# Mutations in a nanobody modelled against the UvrC GIY-YIG domain

The target was the GIY-YIG domain of UvrABC system protein C from Vibrio parahaemolyticus serotype O3:K6.

Target sequence: HQPGVYRMYNADAVVIYVGKAKDLQKRLSSYFRKKVDSEKTRALVSNIAKIDVTVTHTETEALILEHNYIKQYLPKYNV

Starting nanobody (VHH) sequence: QGQLVESGGGLVQPGGSLRLSCADAGDITLWVRMAWYRQAPGKERELVARILLFEDTDYADFVKGRFTISRDNAKSTLYLQMNSLKPEDTAMYYCARPVGRDSSSGYWGQGTRVTVSA

Structure prediction before any mutation:
Amino acid sequence: HQPGVYRMYNADAVVIYVGKAKDLQKRLSSYFRKKVDSEKTRALVSNIAKIDVTVTHTETEALILEHNYIKQYLPKYNV
Amino acid sequence: QGQLVESGGGLVQPGGSLRLSCADAGDITLWVRMAWYRQAPGKERELVARILLFEDTDYADFVKGRFTISRDNAKSTLYLQMNSLKPEDTAMYYCARPVGRDSSSGYWGQGTRVTVSA
């Protein structure tokens, strides 16, 4: 129900993907459903060890935070 | 951030029940793989149960349906419901978040003691 940003880490504690969502729980659960259409998404999910979640008050805050994290971490799975 | 804190241990009679909890202090962190381990005095630490994010659970053979691992992702909390407890279940119980395929390479809490005796 909450907007925010998530950082996906691999087993070596490296941030490998950053995303934002209007509903964090709905978005995150979609990555782990049993059937995923994208090969890139399947590769991402197979490498995730943990996910840090940051709830924001607004979607605009989430957008800014997502942008800053992408610039900071340069995650492998973000283009 | 990311310190695991176990609770819910205690003294209970054979046949009794306890519910262990493990909370991650700080920000909401969703570990993809989480587990409960236990260690009795003089014995090696052994896996009790393992759970994936949104998915499968796995139990050690000695559990035999008596324990249930679960998690509340909204609260970033891991649980172990322990029923039909036996004296041989007496041990220190640890919450773990394995960061690779080898569970020994993860982070551990300090543990919570479970004692099952008449």

All structures were computed, and every binding outcome was inferred from them rather than measured.

## The CDR1 and CDR2 loops

The first candidate carried tyrosine in place of both Val32 in CDR1 and Leu53 in CDR2 of the binder (numbered sequentially along each chain). The pair was predicted to be damaging. Neither this candidate nor the starting nanobody could be placed reliably on the target, so contacts could not explain the difference. The starting design remained the parent sequence.

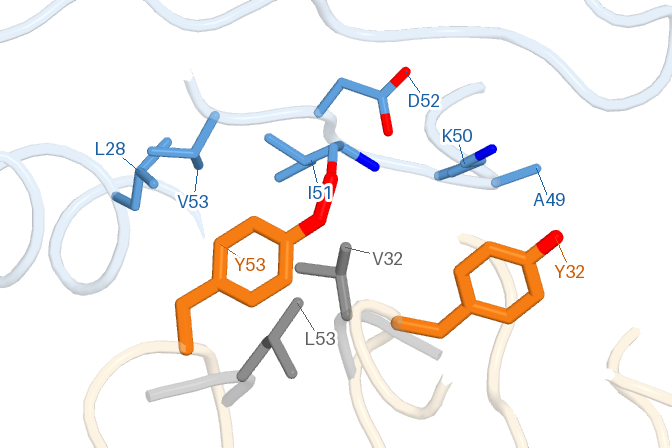
Tyrosine in place of binder Val32 and Leu53, with the old binder laid onto the new pose, showing old side chains in gray, new ones in orange, and target Leu28 and Ala49 to Val53 in blue. The close-ups each come from a single predicted structure, whose polar contacts are dashed; some don't hold up in repeat predictions, and the text doesn't count them.

Isoleucine in place of binder Leu30, together with proline in place of Val32, was predicted to be tolerated, with no clear gain or loss. Both mutations kept CDR1 nonpolar at these positions. The binding mode stayed uncertain, and the parent sequence was retained.

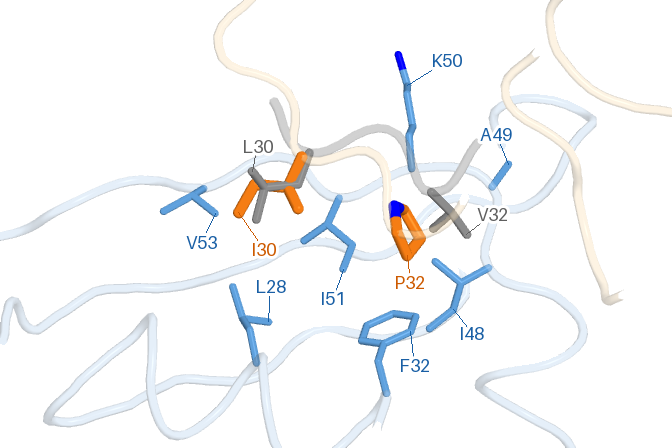
Isoleucine in place of binder Leu30 and proline in place of Val32, with target Leu28, Phe32, Ile48 to Ile51 and Val53.

With asparagine in place of binder Ile28 and glycine in place of Phe54, predicted affinity rose, and this candidate became the parent sequence. A well-defined binding mode emerged, in which Asn28 grazed target Ile51 and Val53 while Gly54 lay just within reach of target Phe32. Since neither new residue made much contact, removing bulky hydrophobic side chains may have let the loops settle against the target. This comparison did not separate the two mutations.

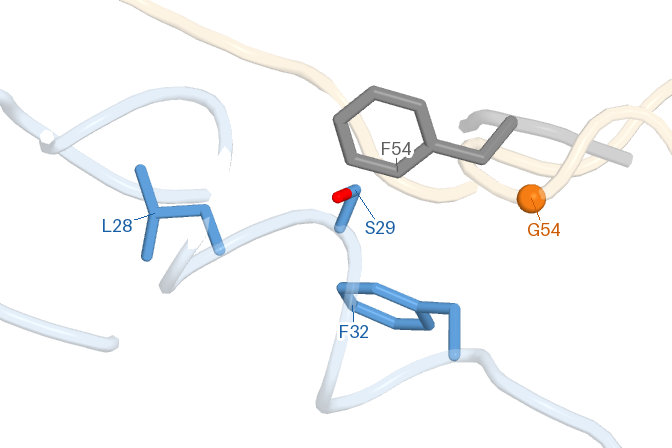
Glycine in place of binder Phe54, with target Leu28, Ser29 and Phe32.

Tryptophan in place of binder Val32 was predicted to destabilize the complex severely and was discarded. The valine had nestled against target Phe32, Ile48 and Ala49, with its backbone hydrogen bonded to that of Ala49. With tryptophan, the nanobody no longer had a dependable placement. The large indole ring probably could not fit where the two main chains came so close.

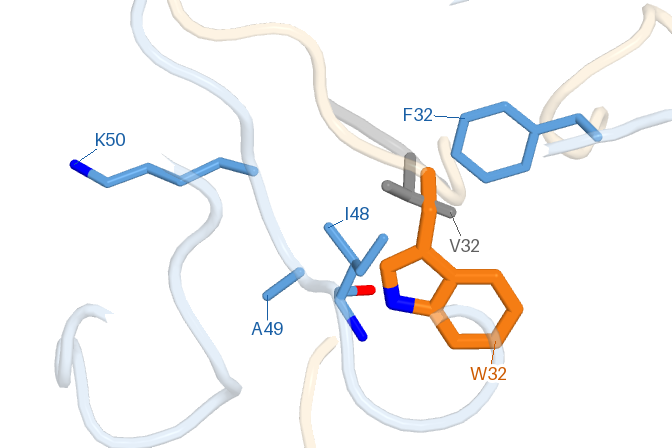
Tryptophan in place of binder Val32, laid onto the earlier design's pose, with target Phe32, Ile48, Ala49 and Lys50.

## CDR3 and its neighbouring loops

Arginine in place of binder Gly100, in CDR3, was predicted to be advantageous and was carried forward. Glycine had made no consistent contact, whereas arginine rested against target Ala11 and formed a salt bridge with target Asp12. A long, positively charged side chain can reach a carboxylate well beyond the loop backbone, which plausibly accounted for the gain.

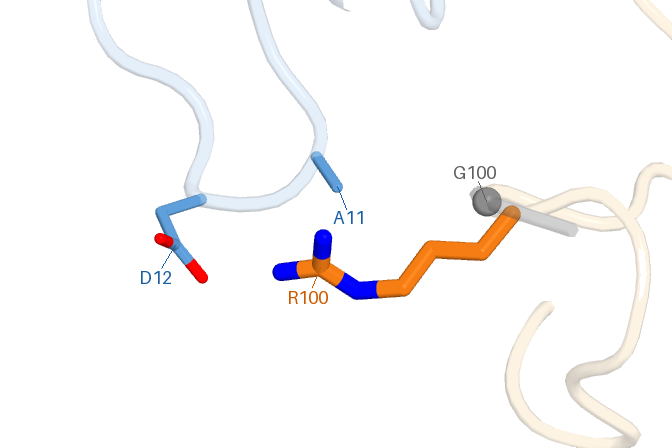
Arginine in place of binder Gly100, with target Ala11 and Asp12.

The next candidate restored isoleucine in place of binder Asn28, and predicted affinity fell. Asparagine had only skimmed target Ile51, Asp52 and Val53. Isoleucine gained a main-chain hydrogen bond with target Val53, but over in CDR2, binder Asp56 lost its packing against target Lys34. A closer fit at one end of the interface may have come at the expense of the other. Asn28 was kept.

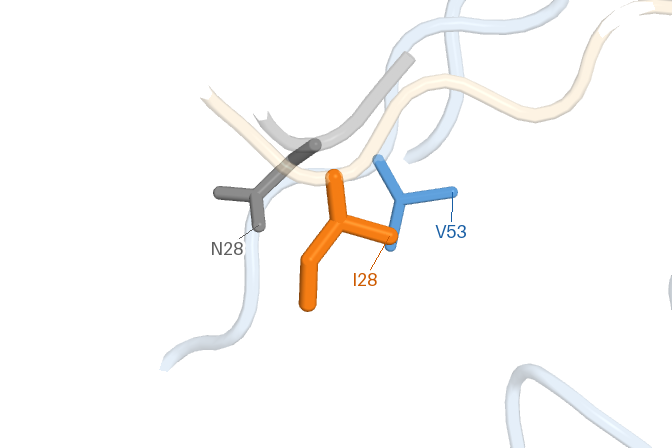
Isoleucine in place of binder Asn28, with target Val53.

Tryptophan in place of binder Val32 was tried again, now alongside Arg100, and was predicted to be highly damaging. Valine's packing against target Phe32, Ile48 and Ala49 and its backbone bond to Ala49 again gave way to an unresolved binding mode. The arginine in CDR3 evidently could not offset so much bulk in CDR1, and the parent sequence stood.

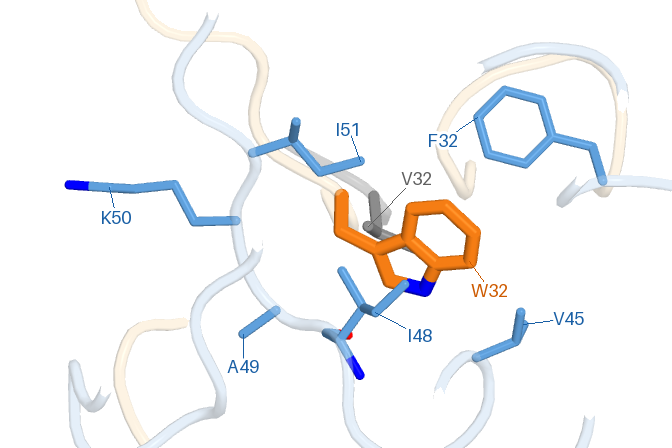
Tryptophan in place of binder Val32, with target Phe32, Val45 and Ile48 to Ile51.

Glutamine in place of binder Asp56, combined with tyrosine in place of Val99, was expected to hurt binding and was not adopted. Aspartate had lain against target Lys34, while the longer, uncharged glutamine only brushed target Phe32, Arg33 and Lys34. Tyrosine met target Ala11 as valine had, so its ring found no new partner, and the salt bridge from binder Arg100 to target Asp12 disappeared. Either mutation could have caused the decline.

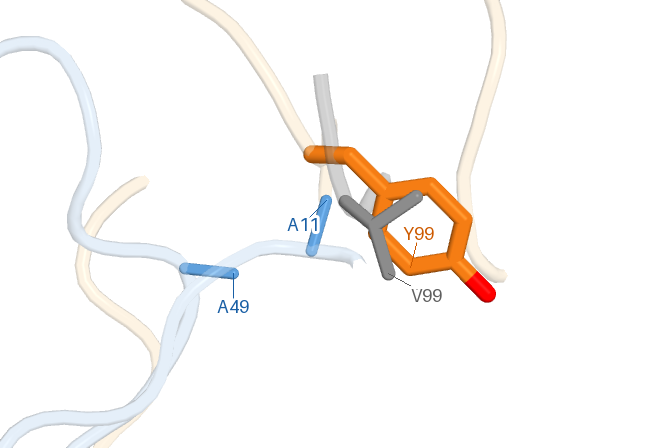
Tyrosine in place of binder Val99, with target Ala11 and Ala49.

## The surface around target Phe32 and Ala49

Isoleucine in place of binder Leu30 and proline in place of Val32 were then revisited in the current parent sequence. This time the pair was predicted to stabilize the complex, and both were kept. Ile30 preserved the main-chain hydrogen bond to target Ile51 and added nonpolar contact with Val53 on the same target strand. Pro32, which has no backbone NH to donate, lost the bond to target Ala49 and the contact with Ile48 but still sat against target Phe32 and Ala49.

Elsewhere, binder Arg33 gained a hydrogen bond to the backbone of target Val45, and binder Leu52 and Leu53 closed onto target Phe32 and Leu28, respectively. Binder Arg100 lost its hold on target Ala11 and Asp12. A pair that had been neutral earlier thus seemed to need a nanobody that was already seated on the target.

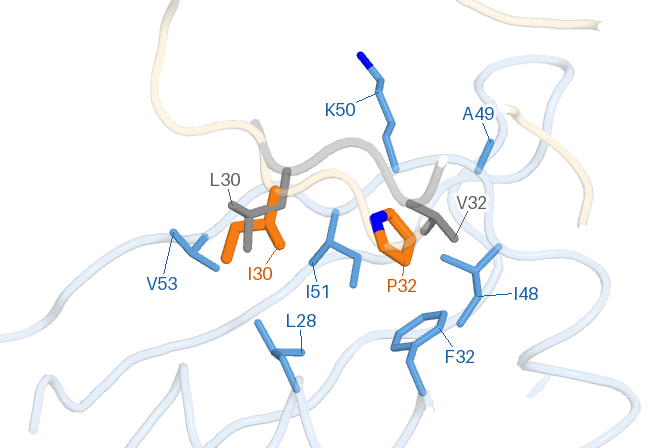
Isoleucine in place of binder Leu30 and proline in place of Val32, with target Leu28, Phe32, Ile48 to Ile51 and Val53.

The following candidate combined aspartate in place of binder Leu52, asparagine in place of Asp56 and leucine in place of Val99. Predicted affinity rose, making it the parent sequence. Binder Asp52 lay against target Phe32 as leucine had. Position 56 stayed against target Lys34, left Arg33, and moved its hydrogen bond from the backbone of Lys34 to that of Phe32; an amide, unlike a carboxylate, can donate such a bond as well as accept one. Leu99 kept contact with target Ala49 but not Ala11.

Binder Pro32 also reached target Lys50. Against that, binder Gly54 lost its main-chain bond to target Phe32, and target Lys34 lost a hydrogen bond with the backbone of binder Thr57 and a salt bridge with binder Asp58. These mixed changes did not clearly explain the gain, and no single mutation could be credited.

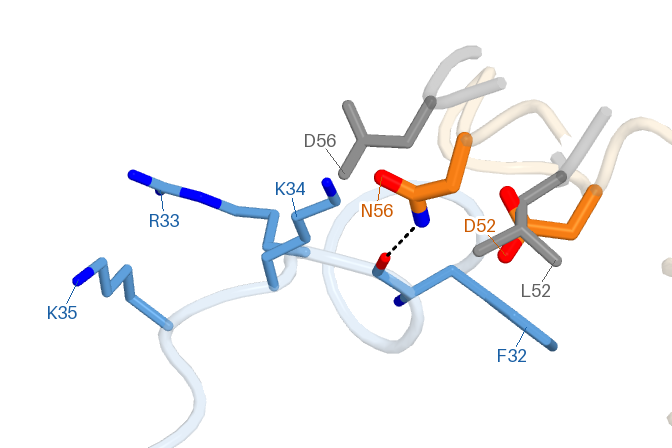
Asparagine in place of binder Asp56 and aspartate in place of Leu52, with target Phe32 to Lys35.

Asparagine in place of binder Arg33, with valine in place of Gly54, was predicted to be damaging and was dropped. Arginine had hydrogen bonded to the backbone of target Val45 and Ile48, whereas the shorter asparagine scarcely reached Ile48. Valine pressed on target Ser29 and Phe32, which glycine had only grazed, but binder Leu53 and Asp52 lost their respective contacts with those same residues. Binder Pro32 also parted from target Lys50. Both lost reach at position 33 and crowding at position 54 were plausible causes.

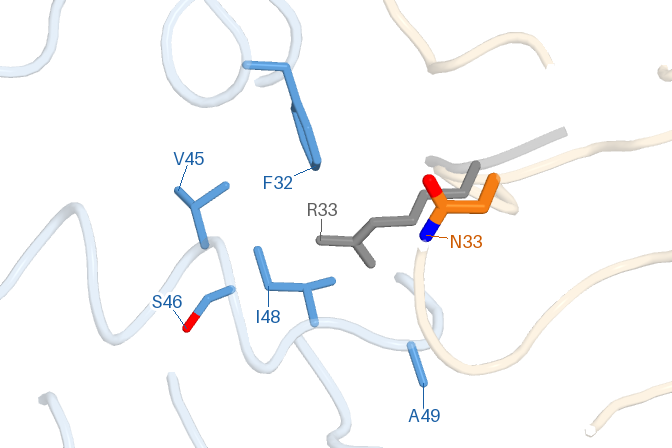
Asparagine in place of binder Arg33, with target Phe32, Val45, Ser46, Ile48 and Ala49.

When valine returned in place of binder Pro32, predicted affinity fell. Valine recovered the backbone bond to target Ala49 and touched target Ile48 and Ile51 instead of Lys50, and binder Arg100 regained its salt bridge with target Asp12. However, binder Arg33 lost its bond to target Val45, while binder Asp52 and Leu53 came away from target Phe32 and Ser29, respectively. Proline, which was retained, may have been useful because its rigid ring held the surrounding residues in a favorable arrangement.

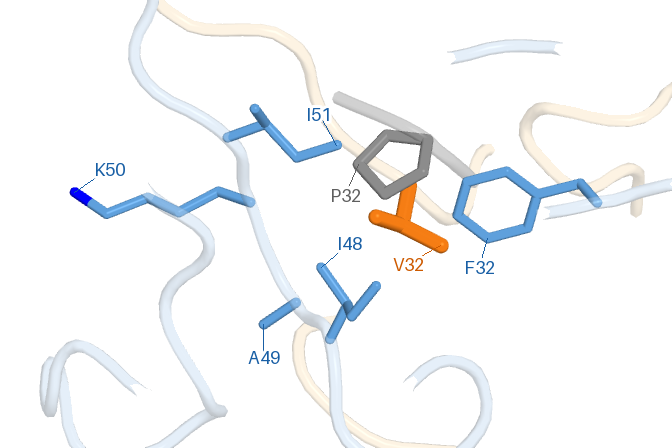
Valine in place of binder Pro32, with target Phe32 and Ile48 to Ile51.

## The CDR2 turn

Glycine in place of binder Glu55 was predicted to be tolerated, leaving the design about level with the parent sequence. Neither residue engaged the target consistently, which suggested that the acidic side chain mattered little to the interface. The mutation was not carried forward.

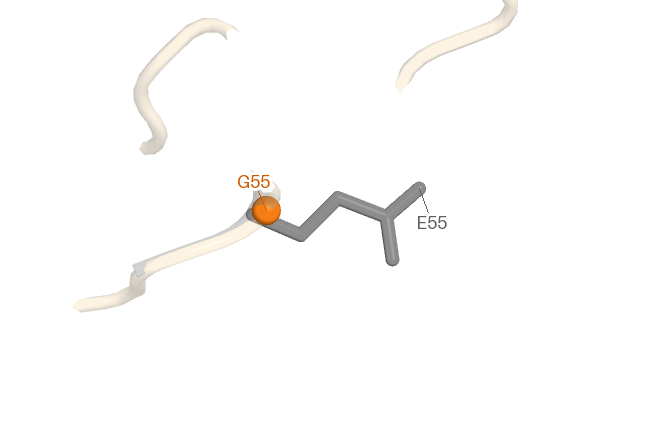
Glycine in place of binder Glu55, with no target residue close enough to be drawn.

Tyrosine in place of binder Gly54 was predicted to destabilize the complex, so glycine stayed. Where glycine had lightly touched target Ser29 and Phe32, tyrosine lay along target Phe32, Arg33 and Lys34 and hydrogen bonded to the backbone of Phe32 and Arg33. The salt bridge between binder Arg100 and target Asp12 also reappeared. Yet binder Pro32 lost target Lys50, binder Arg33 lost target Val45, and binder Asp52 lost target Phe32. The ring apparently made its own contacts by displacing more useful ones.

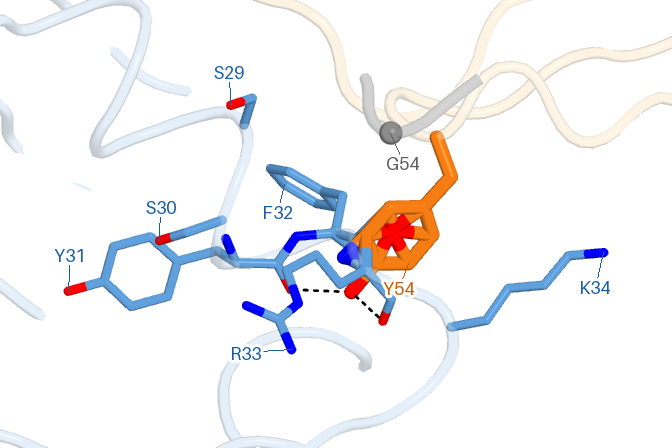
Tyrosine in place of binder Gly54, with target Ser29 to Lys34.

## Positions across the three loops

Leucine in place of binder Pro98 was expected to help binding and entered the parent sequence. Both residues made only glancing contact with target Ala49, so the contacts did not explain the improvement. Releasing proline's constraint on the CDR3 backbone was one possible cause.

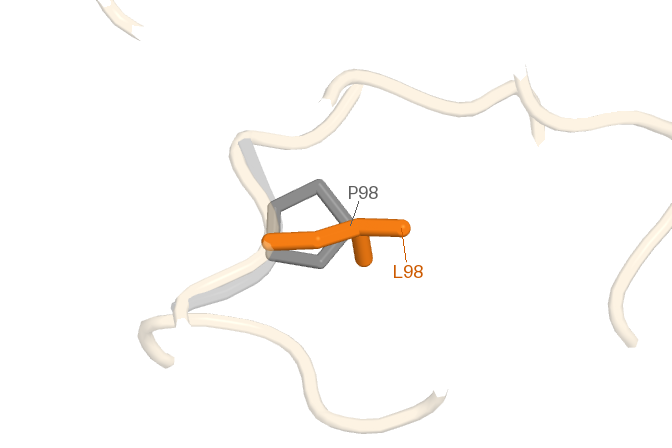
Leucine in place of binder Pro98, with no target residue close enough to be drawn.

Valine in place of binder Pro32 was retested with Leu98 present and was again predicted to be damaging. Both residues contacted target Phe32, Ala49 and Ile51, with valine exchanging Lys50 for Ile48 and adding the backbone bond to Ala49. Meanwhile, binder Leu53 separated from target Ser29, and binder Leu99 from target Ala49. The added hydrogen bond again seemed a poor trade for packing elsewhere, and proline was kept.

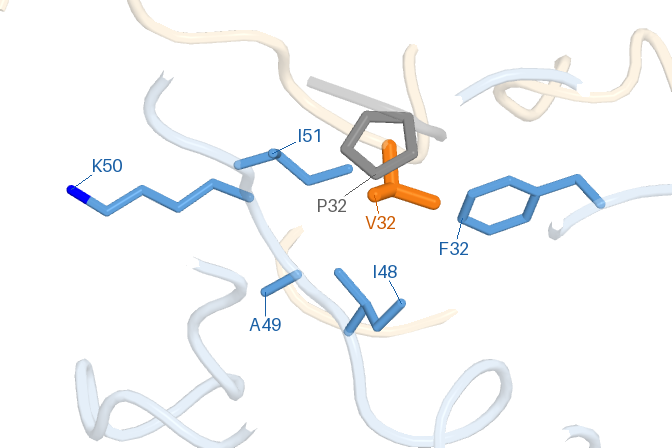
Valine in place of binder Pro32, with target Phe32, Ile48, Ala49, Lys50 and Ile51.

With tryptophan in place of binder Asp52 and threonine in place of Gly54, predicted affinity fell sharply, and neither was kept. Aspartate had rested on target Phe32, but tryptophan found no lasting contact. Threonine met target Phe32 more fully than glycine had, while binder Leu53 lost target Leu28 and Ser29 and binder Arg33 lost its bond to target Val45. The combined bulk probably pushed CDR2 away from the target helix.

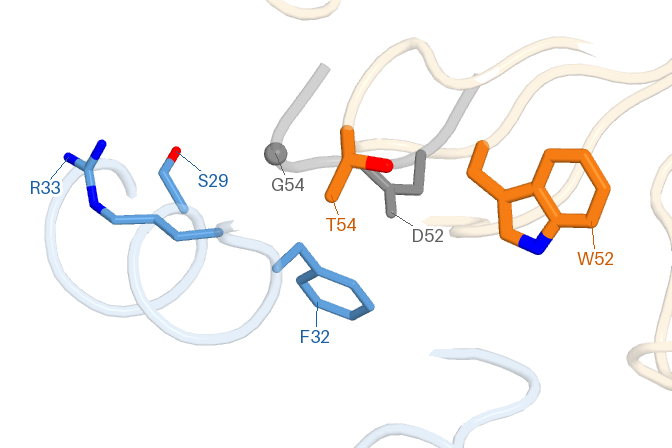
Tryptophan in place of binder Asp52 and threonine in place of Gly54, with target Ser29, Phe32 and Arg33.

Another candidate carried phenylalanine in place of binder Ile30, tyrosine in place of Leu53 and isoleucine in place of Gly54. It was predicted to destabilize the complex greatly and was set aside. Phe30 kept the backbone bond to target Ile51 and the contact with target Val53, and also reached target Leu28. Tyr53 gave up that same leucine while staying on target Ser29 and Phe32. Ile54 leaned on target Phe32, which lost its contact with binder Asp52 and its backbone bond with binder Asn56, and binder Pro32 left target Lys50. The larger side chains may have competed for limited space, although their separate effects were unresolved.

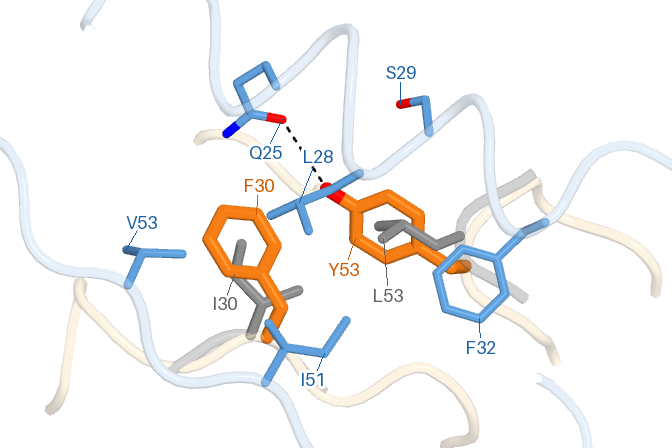
Phenylalanine in place of binder Ile30 and tyrosine in place of Leu53, with target Gln25, Leu28, Ser29, Phe32, Ile51 and Val53.

Isoleucine in place of binder Arg33 was expected to hurt binding, and arginine was retained. The hydrogen bonds to the backbone of target Val45 and Ile48 vanished, and isoleucine made no persistent contact of its own. Together with the earlier asparagine candidate, this suggested that the position needed both length and hydrogen-bond donors.

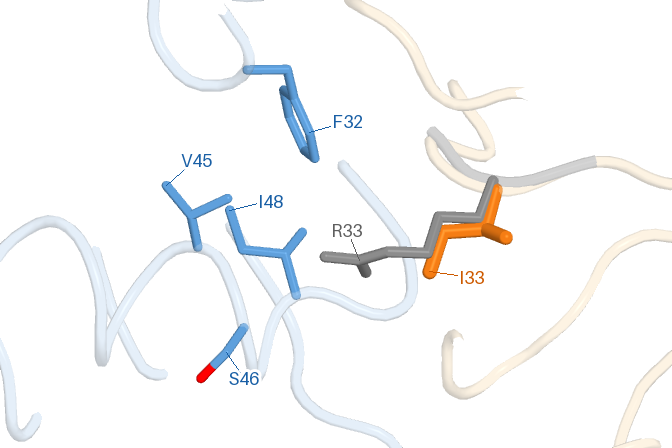
Isoleucine in place of binder Arg33, with target Phe32, Val45, Ser46 and Ile48.

## The whole interface

The best design overall was the candidate that introduced Leu98. It differed from the starting nanobody by Asn28, Ile30, Pro32, Asp52, Gly54, Asn56, Leu98, Leu99 and Arg100. Its predicted binding was far better than at the start, and its interface was modelled with confidence.

Final sequence: QGQLVESGGGLVQPGGSLRLSCADAGDNTIWPRMAWYRQAPGKERELVARIDLGENTDYADFVKGRFTISRDNAKSTLYLQMNSLKPEDTAMYYCARLLRRDSSSGYWGQGTRVTVSA

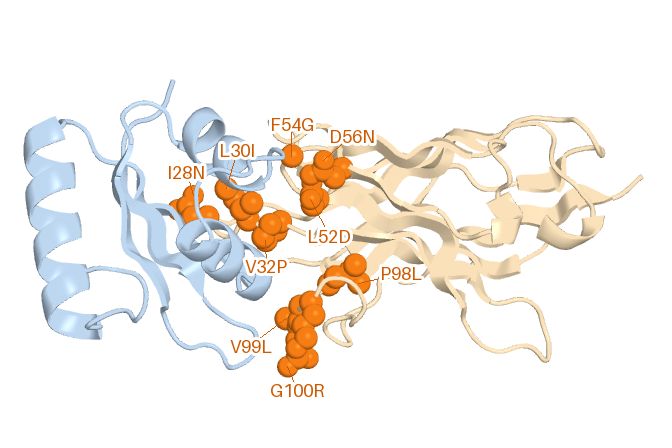
The whole final complex, with the target in pale blue, the binder in pale orange and the side chains that differ from the start as orange spheres.

The predictions favored a CDR1 that ran along the target strand from Ala49 to Val53. Binder Asn28 and Ile30 made main-chain hydrogen bonds with target Val53 and Ile51, respectively. Binder Thr29 and Trp31 lay against target Lys50, and Thr29 also hydrogen bonded to target Asp52. In the binder, position 28 did better with asparagine than isoleucine, position 32 called for a compact residue, preferably proline, and position 33 for an arginine able to reach the target backbone at Val45 and Ile48.

In CDR2, the favored arrangement placed binder Leu53 on the helical patch of target Leu28, Ser29 and Phe32, with glycine beside it at position 54 and the small polar Asp52 and Asn56 around target Phe32. CDR3 made less direct contact: Leu99 met target Ala49, leucine was preferred to proline at position 98, and the Arg100 salt bridge was dispensable in later designs. The predictions argued against aromatic residues at binder position 32, shorter side chains at 33 and added bulk across 52 to 54, where new local contacts repeatedly came with losses elsewhere in the interface.